The target is a bacterial acetyltransferase of the GNAT family.

Target sequence: MEQKDIEVILQYRQREVDMDEVFHRIKEDYEAHGHKEEIKKQEVYVKPEDFTAYYVINGDAVGKVQLF

Starting antibody Fv, with the heavy chain (HC) and light chain (LC) each numbered sequentially: VH: QVQLQQSGPEVVKPGASVKMSCKASGYTSDLLLIHWVRQKPGQGLDWIGYILPSEGKTDYDEKFKGKATLTSDTSTSTAYMELSSLRSEDTAVYYCARSPYIPGILFGFNYWGQGTLVTVSS VL: DIVMTQSPDSLAVSLGERVTMNCKSSQSLYSSELGRNGLAWYQQKPGQSPKLLIYWASTRASGVPDRFSGSGSGTDFTLTISSVQAEDVAVYYCQQYYSGYTFGGGTKLEIK

This is the structural model for those sequences.
Amino acid sequence: MEQKDIEVILQYRQREVDMDEVFHRIKEDYEAHGHKEEIKKQEVYVKPEDFTAYYVINGDAVGKVQLF
Amino acid sequence: QVQLQQSGPEVVKPGASVKMSCKASGYTSDLLLIHWVRQKPGQGLDWIGYILPSEGKTDYDEKFKGKATLTSDTSTSTAYMELSSLRSEDTAVYYCARSPYIPGILFGFNYWGQGTLVTVSS
Amino acid sequence: DIVMTQSPDSLAVSLGERVTMNCKSSQSLYSSELGRNGLAWYQQKPGQSPKLLIYWASTRASGVPDRFSGSGSGTDFTLTISSVQAEDVAVYYCQQYYSGYTFGGGTKLEIK
């Protein structure tokens, strides 16, 4: 049985972030743009050099959140 | 729902220029490319180029450099393509389409306009 | 430049038949950075604009019926319609988006 005890910490050039927080920011950003549709597929492109995580939801909605 | 509404058909003489529009409605974002695609009568699809409206950045297929000029007006969510020095072989339907924009990553075109017919008659 | 070649140029099938059509690229479309192939399929019905069916070679776009599926990797790709319906009469195009953008020449599907 998989436990939700796994924590993923992204570290880049003395910066770090918990990826659970990044996914939370993505959900908030998606909802803040008025989207109510069920999330069937989510792609997250983490680009530390841009300090940004980009997302594409359902092959359609595209956005970005701050990584660091 | 997302829609791309293109301007109406054009009939022009050889040597003329035409400027057509593509207005986006529904979901919009700074992270979208607007592409332009040519389809000659009875033929396939040719990619012309794109514009990133948020930055004004453009890229063109080599054979359309000097022929097509892509611009946009973010206040109206409208992209434009101007075709210059038109010849009879430029008679085609011209589509706009959009894709996500993420630096370093290319995507297919998830929404298409209805097309603008340009007829160049001698 | 990446050349995209589709086959056959046209085909005619009976309603309910399984149809396959092929798309071959002159270079691999597989990105090791993304773990995916930059390949899409579009449907263009008579008098209409293209509609995205499949992206990243095998992912169905939203609203596309289950009878459409994409497969393949590298240079060889296949679009399959498991049971052809009357509304599937169209030209089908593949497109690479691995390096720039290039469409194939299309495969015309007709009902006999």

All the structures and effects described here are computational predictions, assessed at the binding interface and never measured.

The first trial pairs HC P103→D with HC Y111→L, both in CDR-H3, and scores below the starting design. The proline rests against the target's Y54 and makes a backbone hydrogen bond to K47. Aspartate trades these for a salt bridge with K47, but also brings its negative charge near the target's E49 and D50. Leucine, meanwhile, loses the tyrosine's hydrogen bond and packing with the target's D60. Either substitution could be responsible.

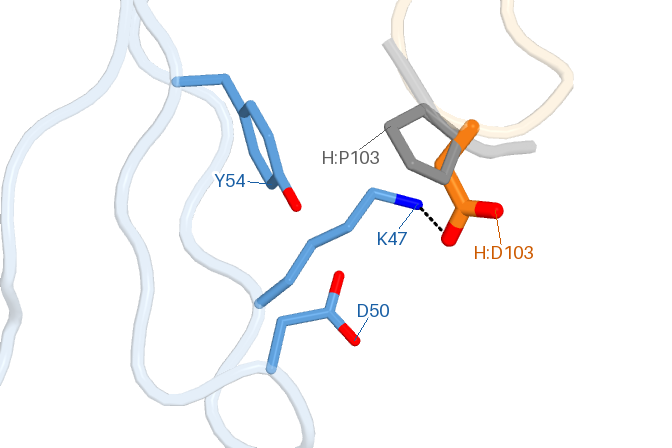
HC P103→D beside the target's K47, D50 and Y54, with the old side chain in gray, the new one in orange and target residues in blue. These views use one predicted model apiece and draw its polar contacts as dashes; only those that persist from model to model count as bonds in the text.

Combining HC L31→F in CDR-H1 with LC Y55→V in the framework is predicted to be harmful. HC L31 normally lies across the target's Y54, V62, G63 and K64, while LC Y55 only grazes the target around E43 and G59. The variant cannot be placed reliably on the target, so there are no new contacts to inspect.

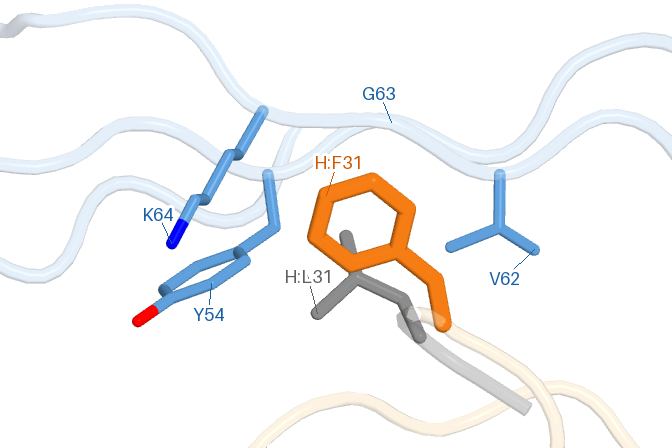
HC L31→F with the target's Y54, V62, G63 and K64.

HC L32→I in CDR-H1, together with HC I102→V in CDR-H3, ranks higher and becomes the baseline. The smaller valine keeps its hydrophobic contact with the target's Y45 and Y54, while isoleucine draws back from V62. Nearby, HC P100 gains contact with the target's V56, and HC R98 loses its salt bridge to D60. The loop may settle more comfortably against the strands, though the contacts offer no clear explanation for the gain.

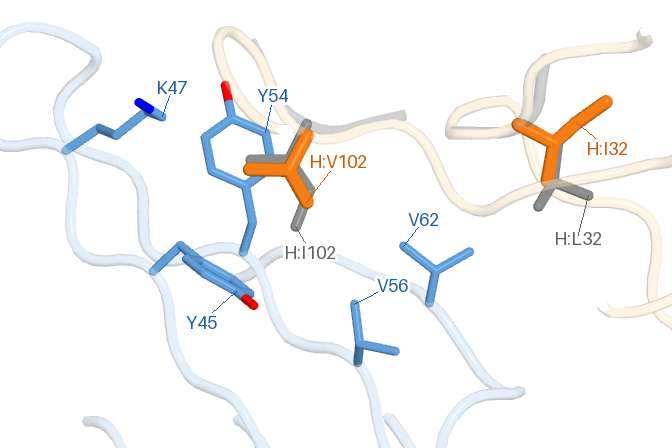
HC I102→V and HC L32→I with the target's Y45, K47, Y54, V56 and V62.

HC G104→D in CDR-H3 leaves the ranking essentially unchanged. The glycine has no consistent contact with the target, whereas aspartate forms a salt bridge with its K47. Charged groups give up favorable interactions with water when they pair, which may cancel the benefit. The baseline keeps glycine.

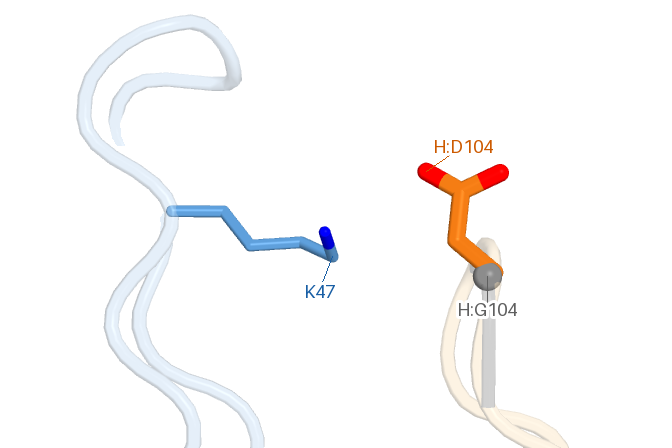
HC G104→D with the target's K47.

One residue along, HC I105→Y is predicted to be harmless, but no improvement. Isoleucine and tyrosine both lean against the target's Y45, suggesting that this spot accepts either an aliphatic or an aromatic partner. Isoleucine stays.

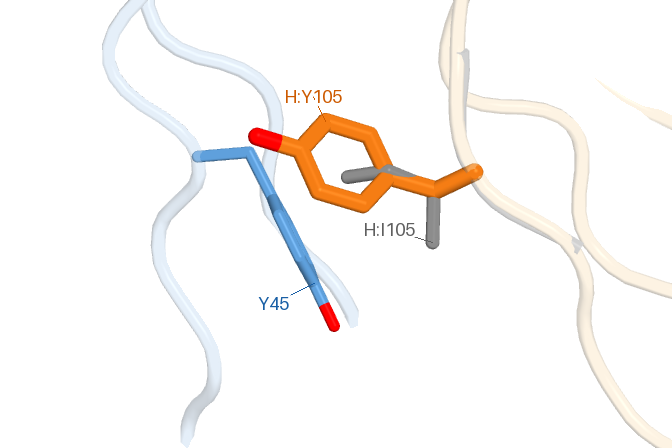
HC I105→Y with the target's Y45.

With HC L31→I, the design is expected to be a weaker binder. Isoleucine still touches the target's V62, G63 and K64, but no longer reaches Y54. The two side chains are the same size, so the likely issue is shape: isoleucine branches closer to the backbone. HC N110 also loses a hydrogen bond to the target's D60, and new links from HC D30 to K64 and HC R98 to the D60 backbone do not make up the difference.

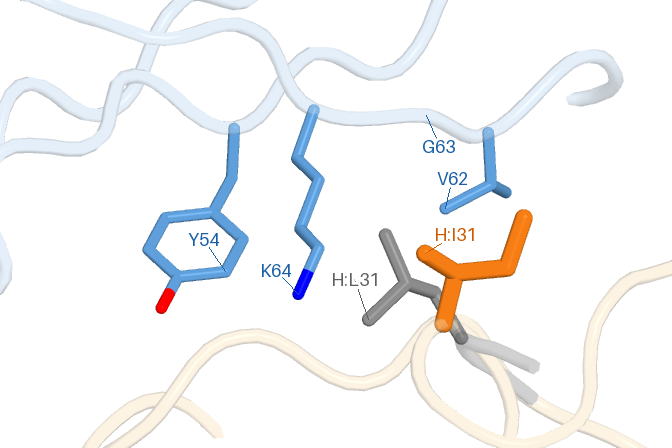
HC L31→I with the target's Y54, V62, G63 and K64.

Tried alone, HC L31→F scores far below the baseline. The prediction finds no dependable binding arrangement to replace the one in which leucine spans the target's Y54 and V62 to K64. A rigid, bulky ring may simply not fit there. Taken with the isoleucine result, this suggests that the site needs leucine's particular shape as well as its hydrophobicity.

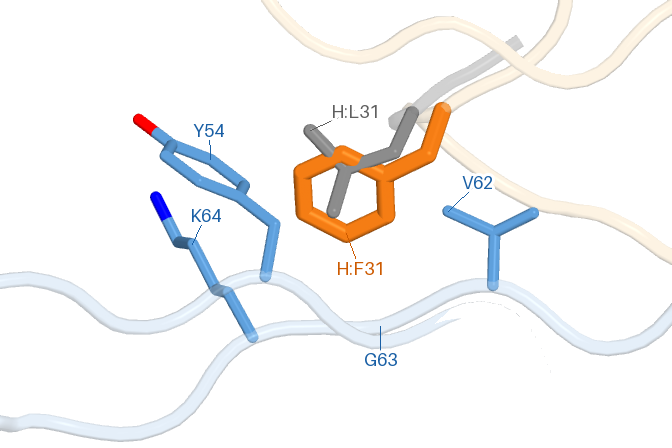
HC L31→F, as a single substitution, with the target's Y54, V62, G63 and K64.

The next trial makes HC N110→D and HC Y111→S at the end of CDR-H3, and it ranks lower. Asparagine hydrogen bonds to the target's D60 and to the backbone of G59. Aspartate, whose side chain normally cannot donate a hydrogen bond, loses these and is left beside the acidic D60. Serine appears too short to take over the tyrosine's hold on that same residue. Both changes plausibly deprive D60 of suitable partners.

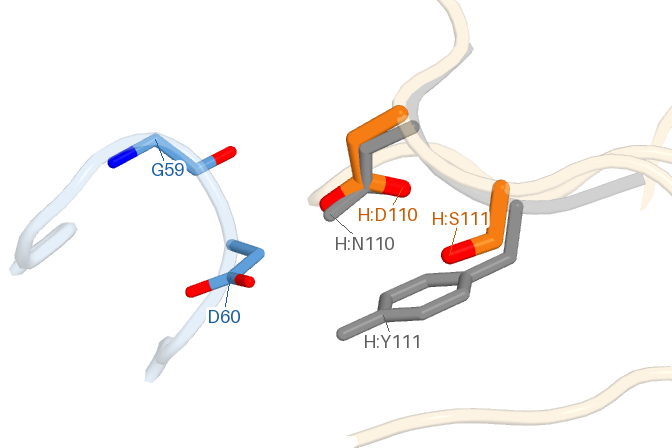
HC N110→D and HC Y111→S with the target's G59 and D60.

HC Y111→E with LC Y55→S also scores below the baseline. Glutamate replaces a hydrogen bond to the target's D60 with a nearby like charge, which should repel it. Serine gives up the contact that the LC tyrosine makes with the target's G59 in this baseline. HC R98 recovers its salt bridge to D60, but that does not rescue the pair.

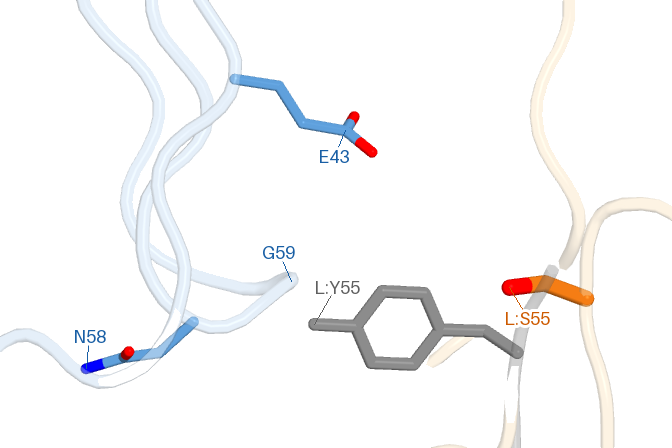
LC Y55→S with the target's E43, N58 and G59.

HC F107→M in CDR-H3, combined with LC Y55→K, is predicted to be very harmful. The phenylalanine covers the target's Y45 and V56, and the tyrosine sits against G59. With both rings exchanged for flexible chains, no convincing complex emerges. Broad, rigid surfaces may matter here, although the trial cannot separate the two losses.

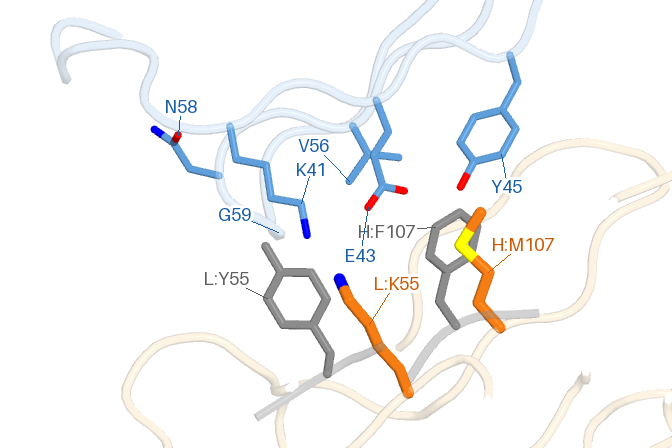
LC Y55→K and HC F107→M with the target's K41, E43, Y45, V56, N58 and G59.

HC G108→K in CDR-H3 is predicted to be helpful and joins the baseline. Where glycine makes no lasting contact, lysine hydrogen bonds to the backbone of the target's G59. Its long side chain can donate hydrogen bonds, and its positive charge may suit a loop that also carries D60. The gain comes even though HC N110 loses its bond to D60 and LC R36 loses its salt bridge to the target's E43.

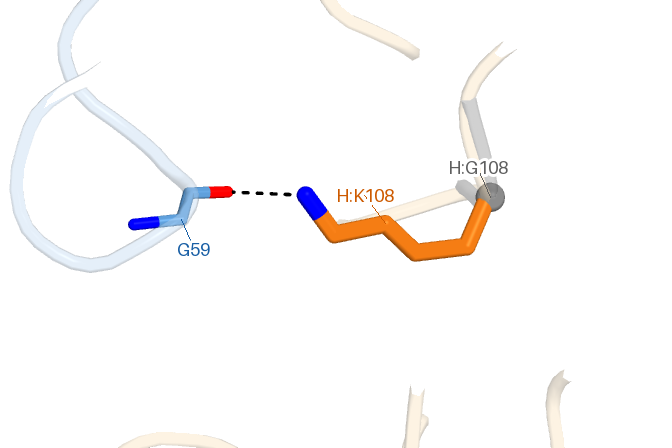
HC G108→K with the target's G59.

Making HC Y101→A and HC F107→Q together in CDR-H3 gives a design that ranks much lower. Its position on the target is too uncertain to interpret. Y101 only brushes the target's V62, though it could help shape the loop. Replacing F107 puts a polar amide where a ring covered the target's Y45 and V56, which is a plausible cause but is not tested alone.

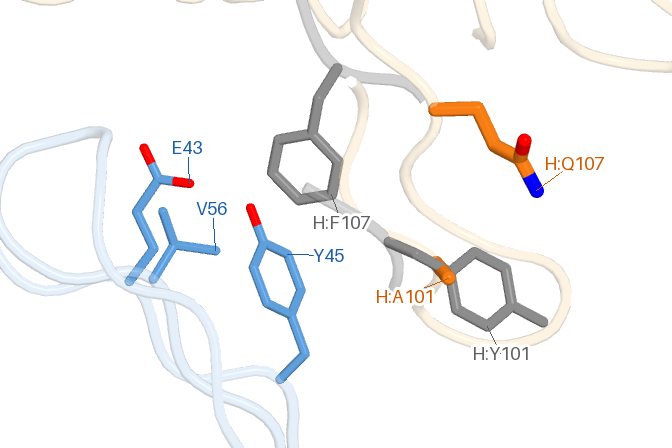
HC F107→Q and HC Y101→A with the target's E43, Y45 and V56.

A trial combining HC P100→L in CDR-H3, LC L34→Y in CDR-L1 and LC Y55→M falls far below the baseline. The new leucine still meets the target's V56 and V62, and the new tyrosine still meets Y45, but methionine loses the contact with G59. Elsewhere, HC F107 leaves Y45, and hydrogen bonds from HC N110 to G59 and LC W56 to E43 disappear. Polar contacts to the target's D60 and E43 return through other pairings, so the interface seems to rearrange, perhaps partly because proline no longer restrains the loop.

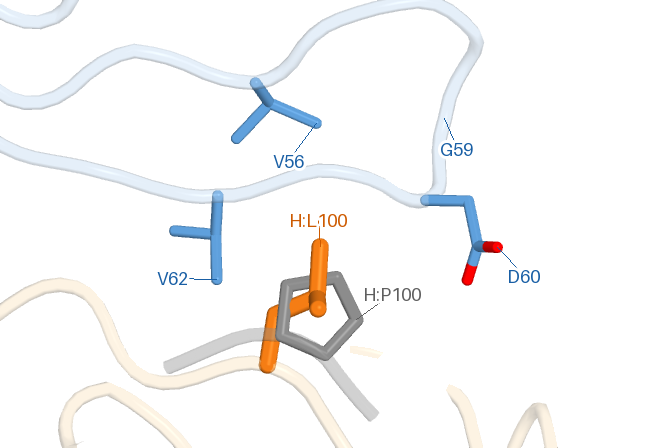
HC P100→L with the target's V56, G59, D60 and V62.

On its own, LC Y55→N is expected to make a much weaker binder. Asparagine fails to keep the tyrosine's contact with the target's G59. Neighbors suffer too, as LC W56 loses its hydrogen bond to the target's E43 and LC T59 parts from K41. Restored links from HC S29 to V62 and LC R36 to E43 are not enough. This framework tyrosine probably supports the surrounding interface more than its modest direct contact suggests.

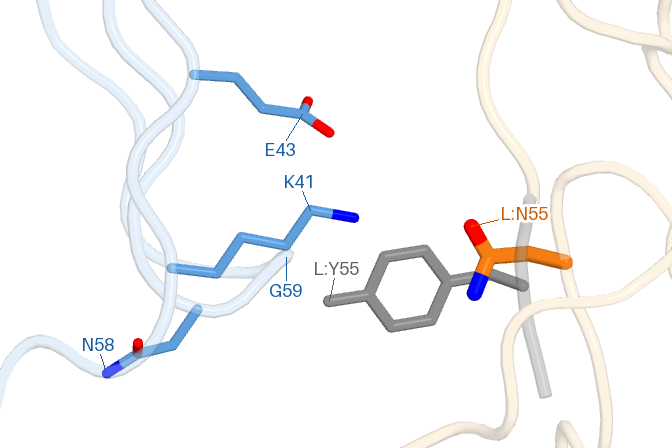
LC Y55→N with the target's K41, E43, N58 and G59.

HC Y27→Q in CDR-H1, together with HC G104→D and HC Y111→H, scores above the baseline, and all three are carried forward. Glutamine stays against the target's H35 and adds a hydrogen bond to it, while giving up the tyrosine's bond to the V62 backbone. Aspartate again pairs with the target's K47. Histidine preserves both the packing and the hydrogen bond at D60, which leucine, serine and glutamate did not. HC S29 also regains its bond to V62, and HC R98 and N110 reconnect with D60. The credit belongs to the combination, especially as G104→D alone made no difference earlier.

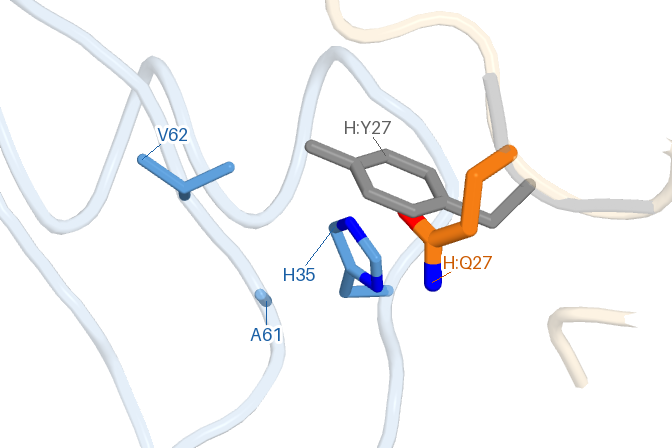
HC Y27→Q with the target's H35, A61 and V62.

HC L31→F, HC Y101→L and HC H111→R together rank far lower. No trustworthy placement is found, so it is unclear whether arginine could take over histidine's partnership with the target's D60, or whether Y101's light touch on V62 matters. Phenylalanine at HC position 31 was very harmful alone and could account for the result.

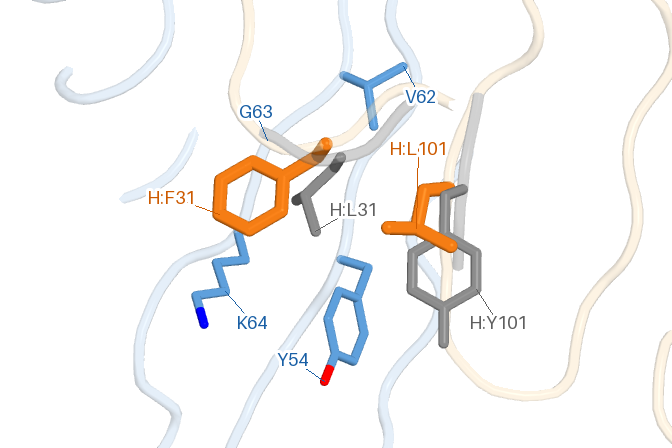
HC L31→F and HC Y101→L with the target's Y54, V62, G63 and K64.

The best design carries HC Y27→Q, L32→I, I102→V, G104→D, G108→K and Y111→H, with the LC unchanged. It ranks far above the starting design, and its predicted interface is moderately confident.

Its sequence is: VH: QVQLQQSGPEVVKPGASVKMSCKASGQTSDLILIHWVRQKPGQGLDWIGYILPSEGKTDYDEKFKGKATLTSDTSTSTAYMELSSLRSEDTAVYYCARSPYVPDILFKFNHWGQGTLVTVSS VL: DIVMTQSPDSLAVSLGERVTMNCKSSQSLYSSELGRNGLAWYQQKPGQSPKLLIYWASTRASGVPDRFSGSGSGTDFTLTISSVQAEDVAVYYCQQYYSGYTFGGGTKLEIK

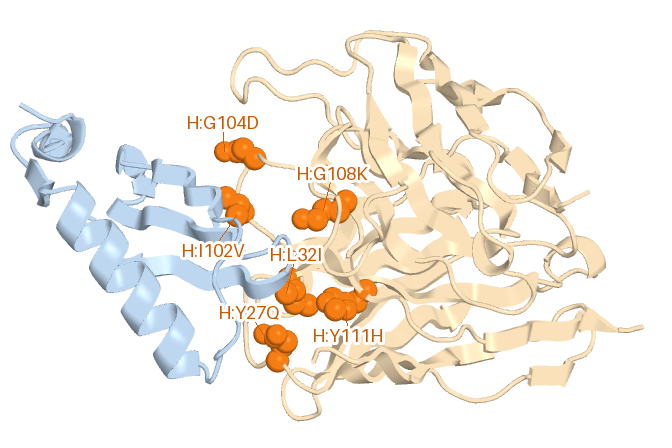
The whole final complex, with the target in pale blue, the binder in pale orange and side chains that differ from the start as orange spheres.

For this target, the predictions favor well-fitted hydrophobic side chains over the strand residues Y45, Y54, V56 and V62. Leucine suits HC position 31, and HC P100, V102, P103 and F107 cover the rest of that surface, with either isoleucine or tyrosine accepted at HC 105. On the LC, tyrosine at position 55 is favored against the target's G59.

Around the target's G59 and D60, the predictions favor hydrogen bond donors and positive charge: HC R98, K108 and N110, with histidine or tyrosine at HC 111. Toward the edges, HC Q27 meets the target's H35, and HC D104 pairs with K47, though that salt bridge brings no gain alone.

The clearest things to avoid are phenylalanine or isoleucine at HC 31 and the loss of the tyrosine at LC 55. Replacing HC F107, or placing acidic residues close to the target's D50 or D60, also looks unfavorable, although that evidence comes only from combined substitutions.